User: The target is bacterioferritin from Bacillota: MTIDQIINLLNLDLSWEYAAMIQYIQHASLLTGPEYFAIINEELQHAQDEHEHAVRLTDKIQYLGGFPTVNVQEIKTSLSNVEMLRQDLQAEYDALHRYLQRIEQLEALKLYDVAQVIREIALVEQGHIIDLEKSLGIQKVR

The starting design is a 65-residue minibinder: DAARRELLRRARRRAERFRRRLRAFFDSNPDIIRVILKHQGGLSADQWAEQLKEQHLQQLLEELQ

This is the structural model for those sequences.
Amino acid sequence: MTIDQIINLLNLDLSWEYAAMIQYIQHASLLTGPEYFAIINEELQHAQDEHEHAVRLTDKIQYLGGFPTVNVQEIKTSLSNVEMLRQDLQAEYDALHRYLQRIEQLEALKLYDVAQVIREIALVEQGHIIDLEKSLGIQKVR
Amino acid sequence: DAARRELLRRARRRAERFRRRLRAFFDSNPDIIRVILKHQGGLSADQWAEQLKEQHLQQLLEELQ
């Protein structure tokens, strides 16, 4: 894998971070009902976390000599509260999967400092997964 | 009918709330948003938030069908 190839993959990650920011803000605005009231604030905090991830990714892409993408990936929505949370959870699983692959790829290139940033982002995404699984009543597999 | 009109009014209220929150988020996070807006053909923050609102509203109306 070349440096240009890893830059392209980090830009893919960045484009999904943009989508996640906007999707969380959308879902926070759509969630209704008293049982979802606390979840609205969590969704807004998740959106702010995704913005921080985008800032860190742009910094590392520039560090590697790339140009940060401005593409925004597809944003999903629903009229169903539960389905919106499932959409968020699926996006988080997909993001964690990409970041775990990214860490391996970056370490194979000896880019340990960039890989450390990706580890820190992945840790936050795992926290989002735990929050969403609790909100959906999903039991963890041990 | 009346049930359908109420669902449409709710969808429009939700879409407008989304637009307002999105605009506030853009104001709080200007550097990255400025870069993205250049890609969106030089749209203002208001124009982009409105575009995303209309896309969202279209998706909701299709789901109601």

How does it sit on the target?

Model: It uses three helices. The first lays F18, L22 and F25 against the target helix bearing I22 and I25. The second covers target Y18 and V70, and the third runs from target I22 and Q26 to the loop at T77, S78 and L79. The structures and binding outcomes here are all computed predictions, with nothing measured. Each design is compared with the reference, the best one so far.

User: What does H56P do?

Model: Binder H56, in helix 3, hydrogen-bonds to target Q26 and T77 and touches L30. Proline is predicted to weaken binding, and no reliable bound arrangement emerges. Lacking a backbone NH, it probably disturbs the helix as well as removing those bonds.

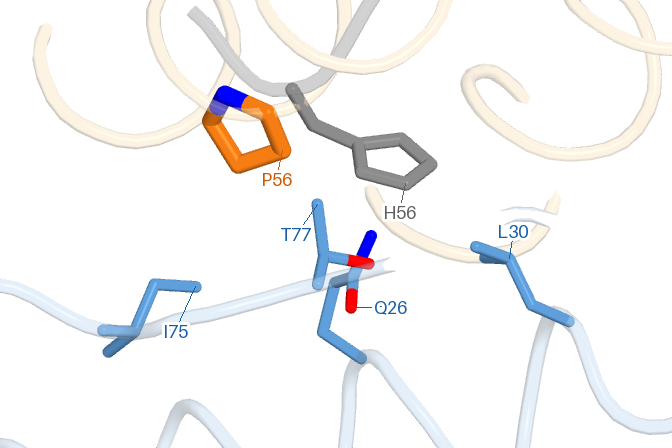
H56P near target Q26, L30, I75 and T77, with the old side chain gray, the new one orange and target residues blue. The close-ups each come from a single predicted structure, whose polar contacts are dashed; the text counts only contacts that most of the models share.

User: And R17A?

Model: Binder R17, in helix 1, rests on target S29 and hydrogen-bonds to its backbone. Predicted affinity decreases, and the binder's placement becomes uncertain. Alanine cannot supply that bond, which may help hold the helix against the target.

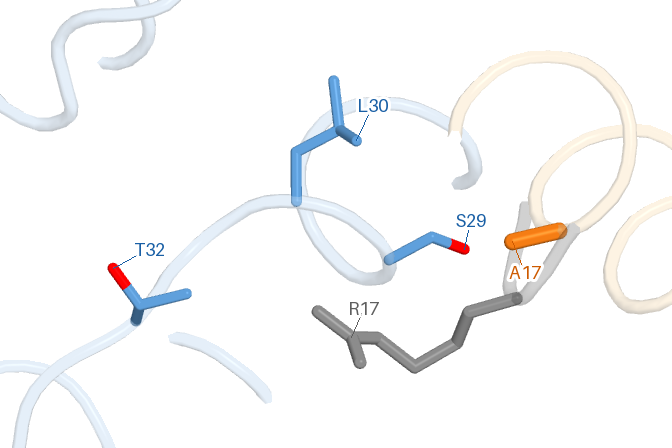
R17A beside target S29, L30 and T32.

User: What about V35R?

Model: Binder V35, in helix 2, only grazes target V70. The substitution is expected to enhance affinity, and this design becomes the reference. Arginine lies against V70 and hydrogen-bonds to target Y18 and the backbone of P68 and T69. Its length and hydrogen-bond donors seem to suit an exposed loop backbone that valine cannot engage.

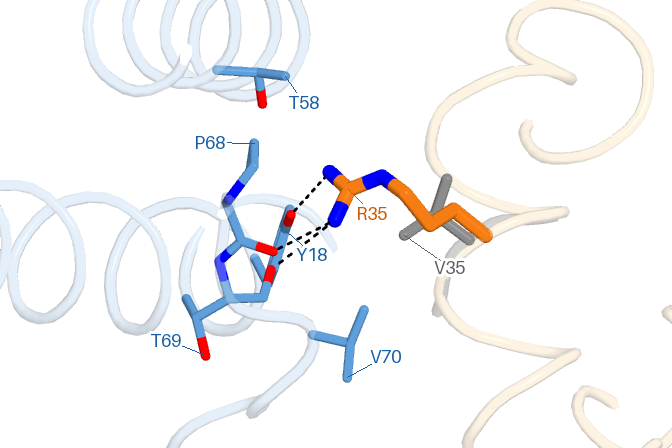
V35R with target Y18, T58, P68, T69 and V70.

User: How does Q59Y fare?

Model: Binder Q59, in helix 3, sits against target T77. The substitution is computed to be unfavorable. Tyrosine touches the same residue, so the contacts leave the decline unexplained.

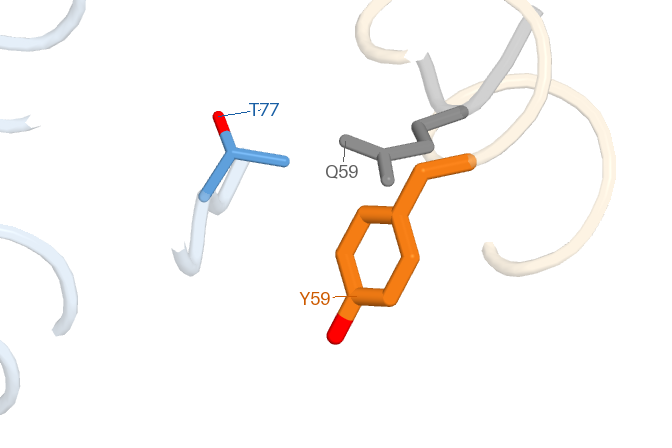
Q59Y next to target T77.

User: What happens with R14E?

Model: Binder R14, in helix 1, leans on target L30. Reversing its charge is expected to reduce affinity. Glutamate still meets L30, but binder R21 loses its bond to the backbone of target A28, binder R35 shifts its packing from target V70 to P68, and binder L60 picks up L30. The new charge may alter how the helices settle.

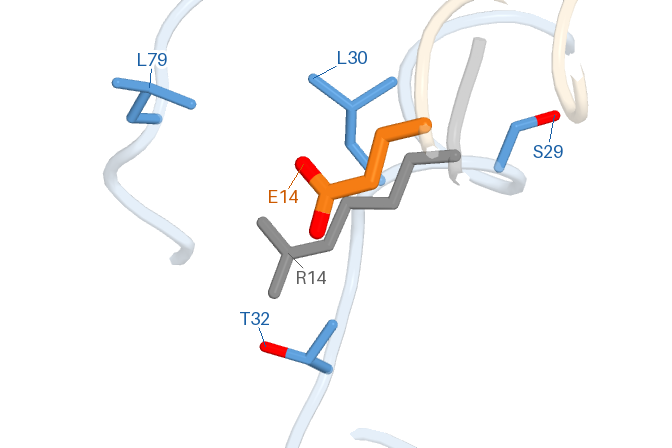
R14E among target S29, L30, T32 and L79.

User: Suppose R14Y, F25W, I36V and H39F come together?

Model: In helix 1, R14 touches target L30, and F25 nestles among target M21, I25, A47, Q48 and H51. In helix 2, I36 meets target Y18 and H39 meets target V70. Predicted affinity decreases sharply, with no dependable model of the complex. Tryptophan could crowd the F25 site, but no single substitution can be blamed.

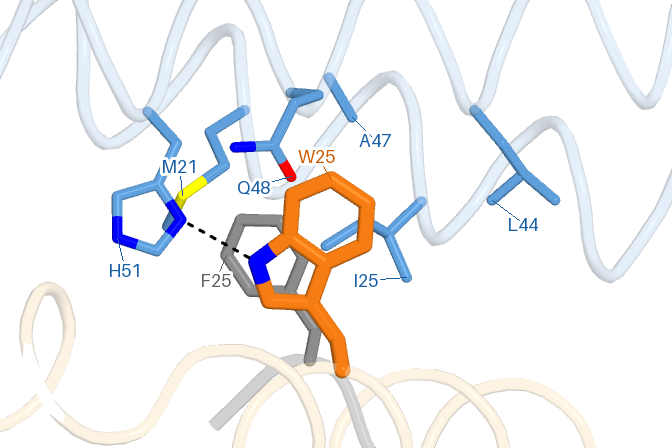
F25W with target M21, I25, L44, A47, Q48 and H51.

User: And F18W, L22E, F25L and R35M?

Model: Binder F18 and L22 cover target I22 and I25, F25 sits between target I25 and H51, and R35 bonds to target Y18, P68 and T69. The set is predicted to weaken binding greatly, and the binder cannot be placed reliably. A charge against hydrophobic residues and the loss of arginine's hydrogen bonds are both plausible costs.

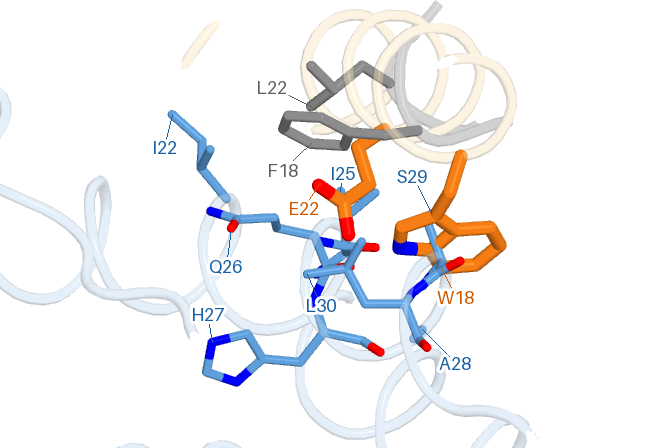
F18W and L22E, overlaid on the earlier design's pose, near target I22, I25, Q26, H27, A28, S29 and L30.

User: What do N29F and L64F do?

Model: Binder N29, in the loop after helix 1, hydrogen-bonds to target Q48 and H51, while L64, in helix 3, touches target L79. The pair is computed to be strongly unfavorable. F29 meets H51 without either bond, F64 finds no lasting partner, and binder E63 loses its packing against target S78 and its bond to the L79 backbone. Either ring might cost more in polar contacts than it returns.

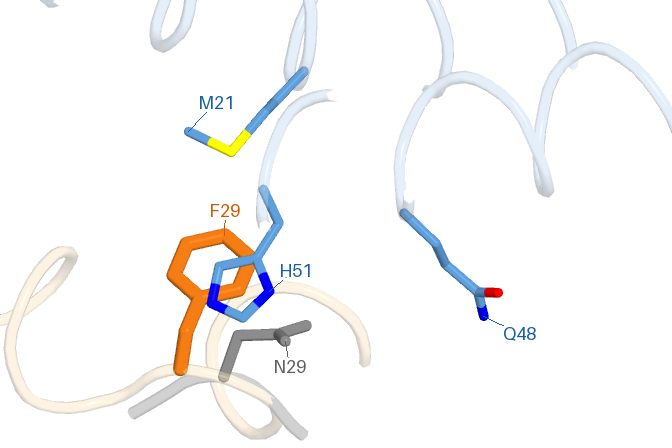
N29F beside target M21, Q48 and H51.

User: What about I36F alone?

Model: Binder I36 lies against target Y18. Phenylalanine is expected to reduce affinity. It reaches target V70 and V72 as well as Y18, but binder R35 loses contact with V70. The ring may crowd its neighbor, so touching more residues need not mean a better fit.

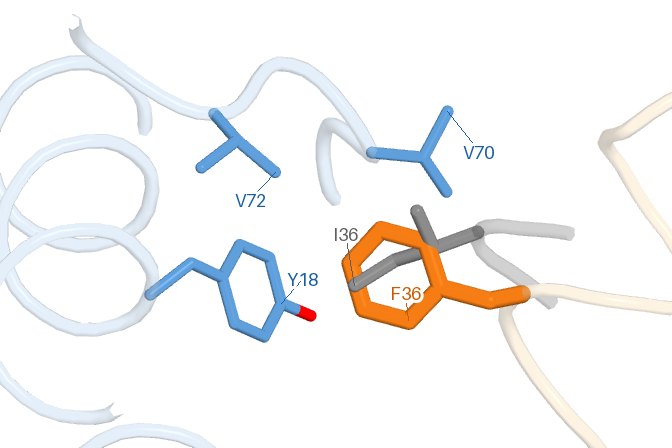
I36F with target Y18, V70 and V72.

User: How does H56N compare?

Model: In the reference, binder H56 bonds to target Q26 and touches L30. Asparagine is predicted to strengthen binding and is carried forward. It bonds to both Q26 and T77 of the target, while binder L60 gains contact with target L30 and binder R35 slips off target V70. A compact polar side chain probably fits this gap more easily.

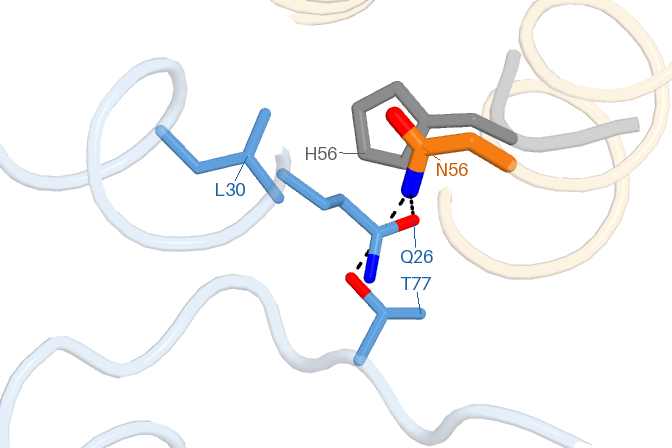
H56N among target Q26, L30 and T77.

User: And F18Q with I32W?

Model: Binder F18 covers target I22, I25 and Q26, and I32, in helix 2, tucks against target Y18, H51 and V55. Predicted affinity decreases steeply, leaving the bound arrangement uncertain. Reduced hydrophobic cover at 18, excess bulk at 32, or both could be responsible.

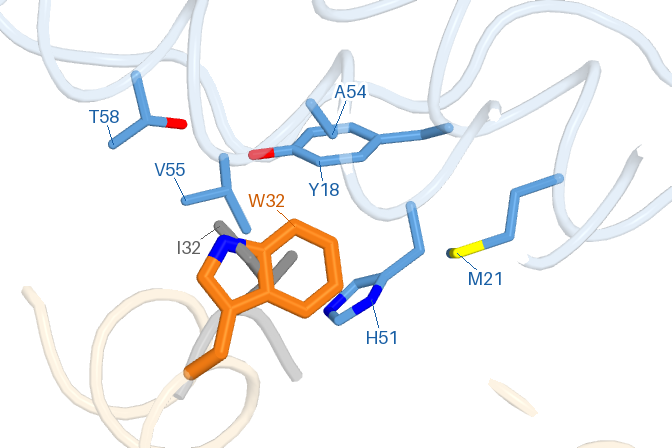
I32W near target Y18, M21, H51, A54, V55 and T58.

User: What happens with F18I and N56H?

Model: Binder F18 spans target I22, I25 and Q26, and N56 bonds to target Q26 and T77. This design is expected to reduce affinity greatly. I18 touches target Q26 and L30 but leaves I22 and I25, and H56 meets L30 and T77 without hydrogen bonds. Binder R17, R21 and L60 also lose contacts. Histidine undoes an earlier gain, and isoleucine may be too short to replace the ring.

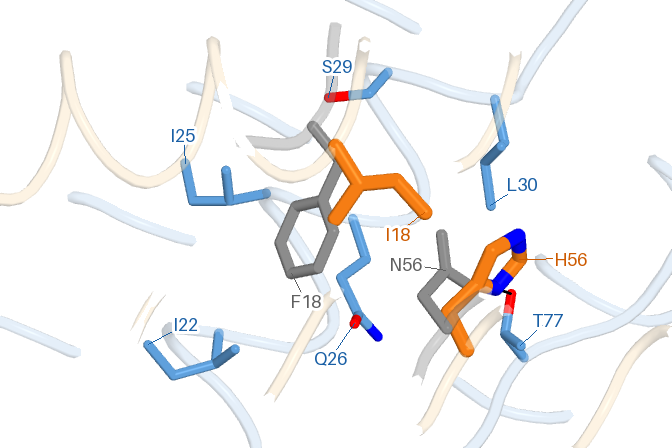
F18I and N56H with target I22, I25, Q26, S29, L30 and T77.

User: What does E63M do?

Model: Binder E63, in helix 3, hydrogen-bonds to target S78 and the backbone of L79. Methionine is computed to be highly unfavorable here, and no trustworthy placement results. In this reference, those bonds may help secure the end of the helix.

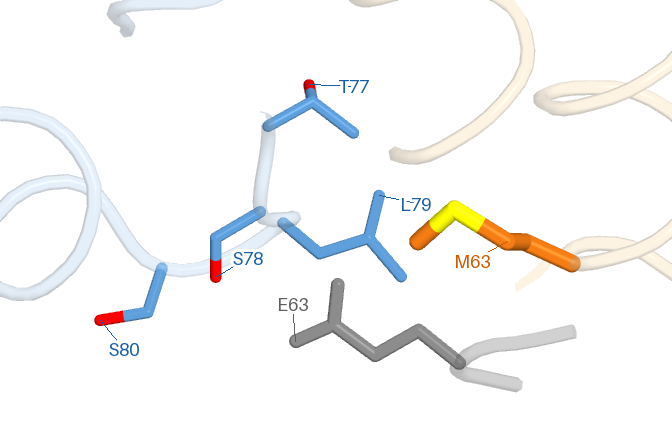
E63M, overlaid on the earlier design's pose, beside target T77, S78, L79 and S80.

User: How about N56T and L64I?

Model: Binder N56 bonds to target Q26 and T77, and L64 rests on target L79. Predicted affinity increases, and both substitutions enter the reference. T56 keeps the Q26 bond, and I64 stays on L79. Binder R35 gains a bond to the backbone of target T69, while binder N29 loses its bond to target Q48. The beta-branched side chains may fit more snugly, though this design cannot separate their effects.

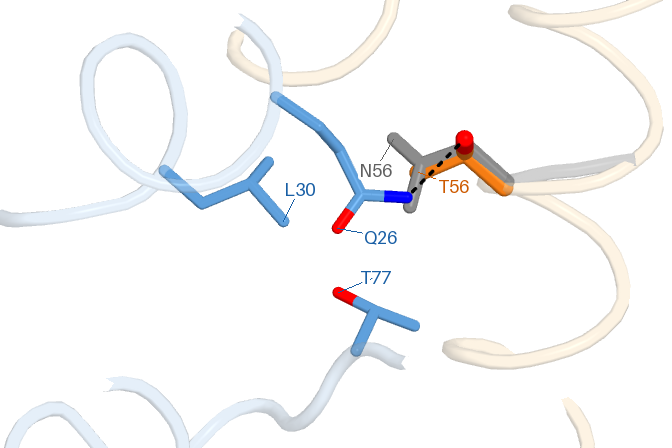
N56T near target Q26, L30 and T77.

User: What about R21N, I36L, H39G and E63M together?

Model: Binder R21, in helix 1, bonds to the backbone of target A28 and touches S29 and L44. Binder I36 meets target Y18, H39 meets target V70, and E63 bonds to target S78 and L79. The combination is predicted to strengthen binding and becomes the reference.

N21 hydrogen-bonds to S29, L36 spans Y18 and V70, and G39 merely brushes V70. M63 lies along target T77, S78 and L79, as binder L60 withdraws from T77 and S78. Leucine may use room that histidine vacates. E63M alone is computed to be very costly in an earlier reference, so its effect appears to depend on the surrounding sequence, for reasons the contacts do not show.

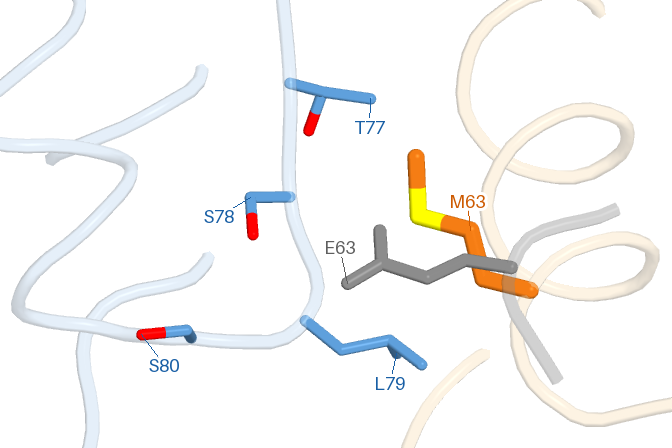
E63M with target T77, S78, L79 and S80.

User: And T56N in this setting?

Model: Binder T56 bonds to target Q26. Predicted affinity is essentially unchanged, so threonine stays. Asparagine touches Q26 and bonds to target T77, while binder R35 loses its bonds to target Y18 and T69. Either small polar residue seems to serve.

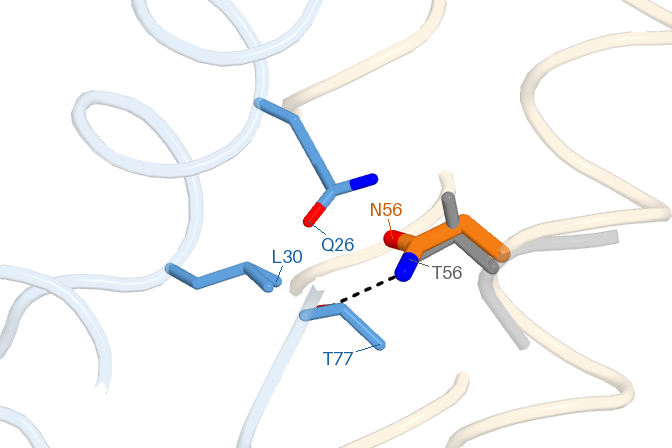
T56N beside target Q26, L30 and T77.

User: What does Q58R do?

Model: Binder Q58, in helix 3, has no persistent contact with the target. The substitution is computed to be about neutral and is not kept. Arginine finds no partner either, probably because this position lies outside the interface.

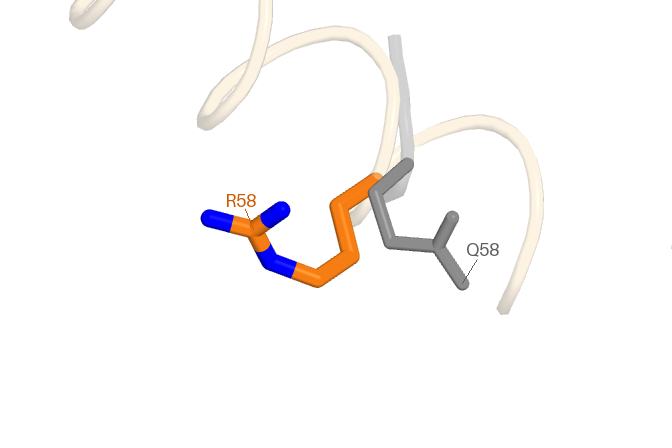
Q58R, with no target residue near enough to draw.

User: How do F18L, L22N, I32W and W48I fare?

Model: Binder F18 touches target I25 and Q26, L22 also meets I25, and I32 sits against target Y18, H51 and V55. W48, in helix 3, bridges target I22 and V72. The set is predicted to weaken binding severely, and the complex cannot be modeled with confidence. Reshaping so much of the hydrophobic face probably spoils its fit.

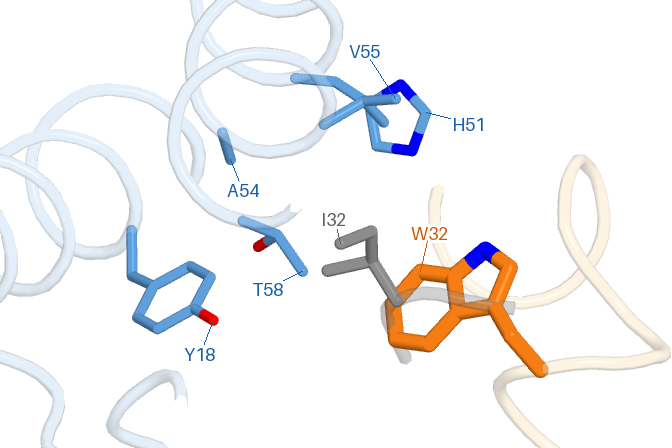
I32W, overlaid on the earlier design's pose, near target Y18, H51, A54, V55 and T58.

User: And F25A with L37A?

Model: Binder F25 contacts target M21, I25, A47, Q48 and H51, whereas L37, in helix 2, has no regular target partner. Predicted affinity holds about level, and the reference stands. A25 only skims I25, and A37 stays clear of the target. Binder I32 loses target V55, and binder R35 loses its bond to target T69. The contacts do not explain why removing the ring costs so little.

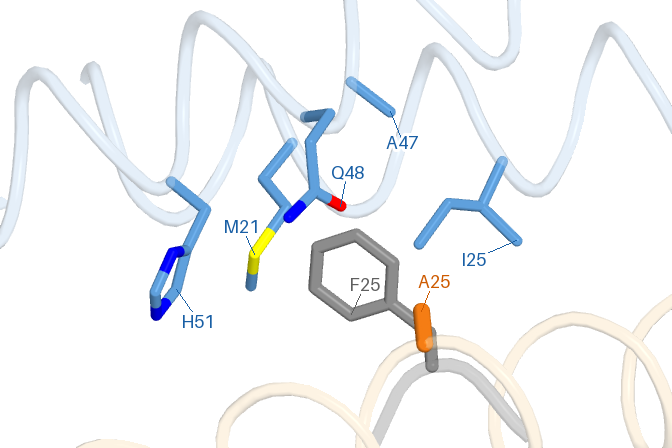
F25A among target M21, I25, A47, Q48 and H51.

User: Which design is best overall?

Model: The one carrying R21N, V35R, I36L, H39G, H56T, E63M and L64I. It has a confidently modeled interface and is predicted to bind far more strongly than the start.

Its sequence is: DAARRELLRRARRRAERFRRNLRAFFDSNPDIIRRLLKGQGGLSADQWAEQLKEQTLQQLLEMIQ

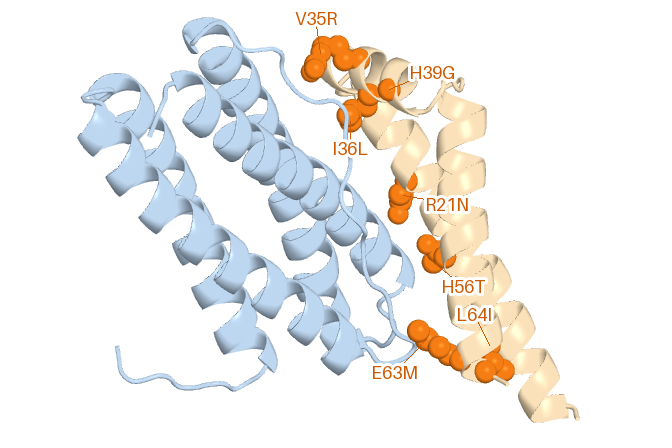
The final complex, with the target pale blue, the binder pale orange and side chains that differ from the start as orange spheres.

User: What does this target want from a binder?

Model: The predictions favor a hydrophobic center bordered by hydrogen bonds. Binder F18, L22, W48 and L52 cover the patch around target I22 and I25, while I32 and L36 flank target Y18. Every design replacing F18 is computed to be much worse, though each carries other substitutions too. The ring at binder position 25 appears dispensable, at least alongside L37A.

Around that center, the clearest predicted gains come from arginine at binder position 35, reaching target Y18 and the P68 and T69 backbone, and a small polar residue at 56, facing target Q26. Arginine is favored over glutamate at 14 and over alanine at 17. The target loop from T77 to L79 accepts an aliphatic residue at binder position 64 and glutamate at 63, with methionine favored there only alongside other substitutions.

The predictions argue against proline at 56, phenylalanine at 36 and tyrosine at 59. They also disfavor combinations that put polar residues at 18 or 22, tryptophan at 32, or phenylalanines at 29 and 64.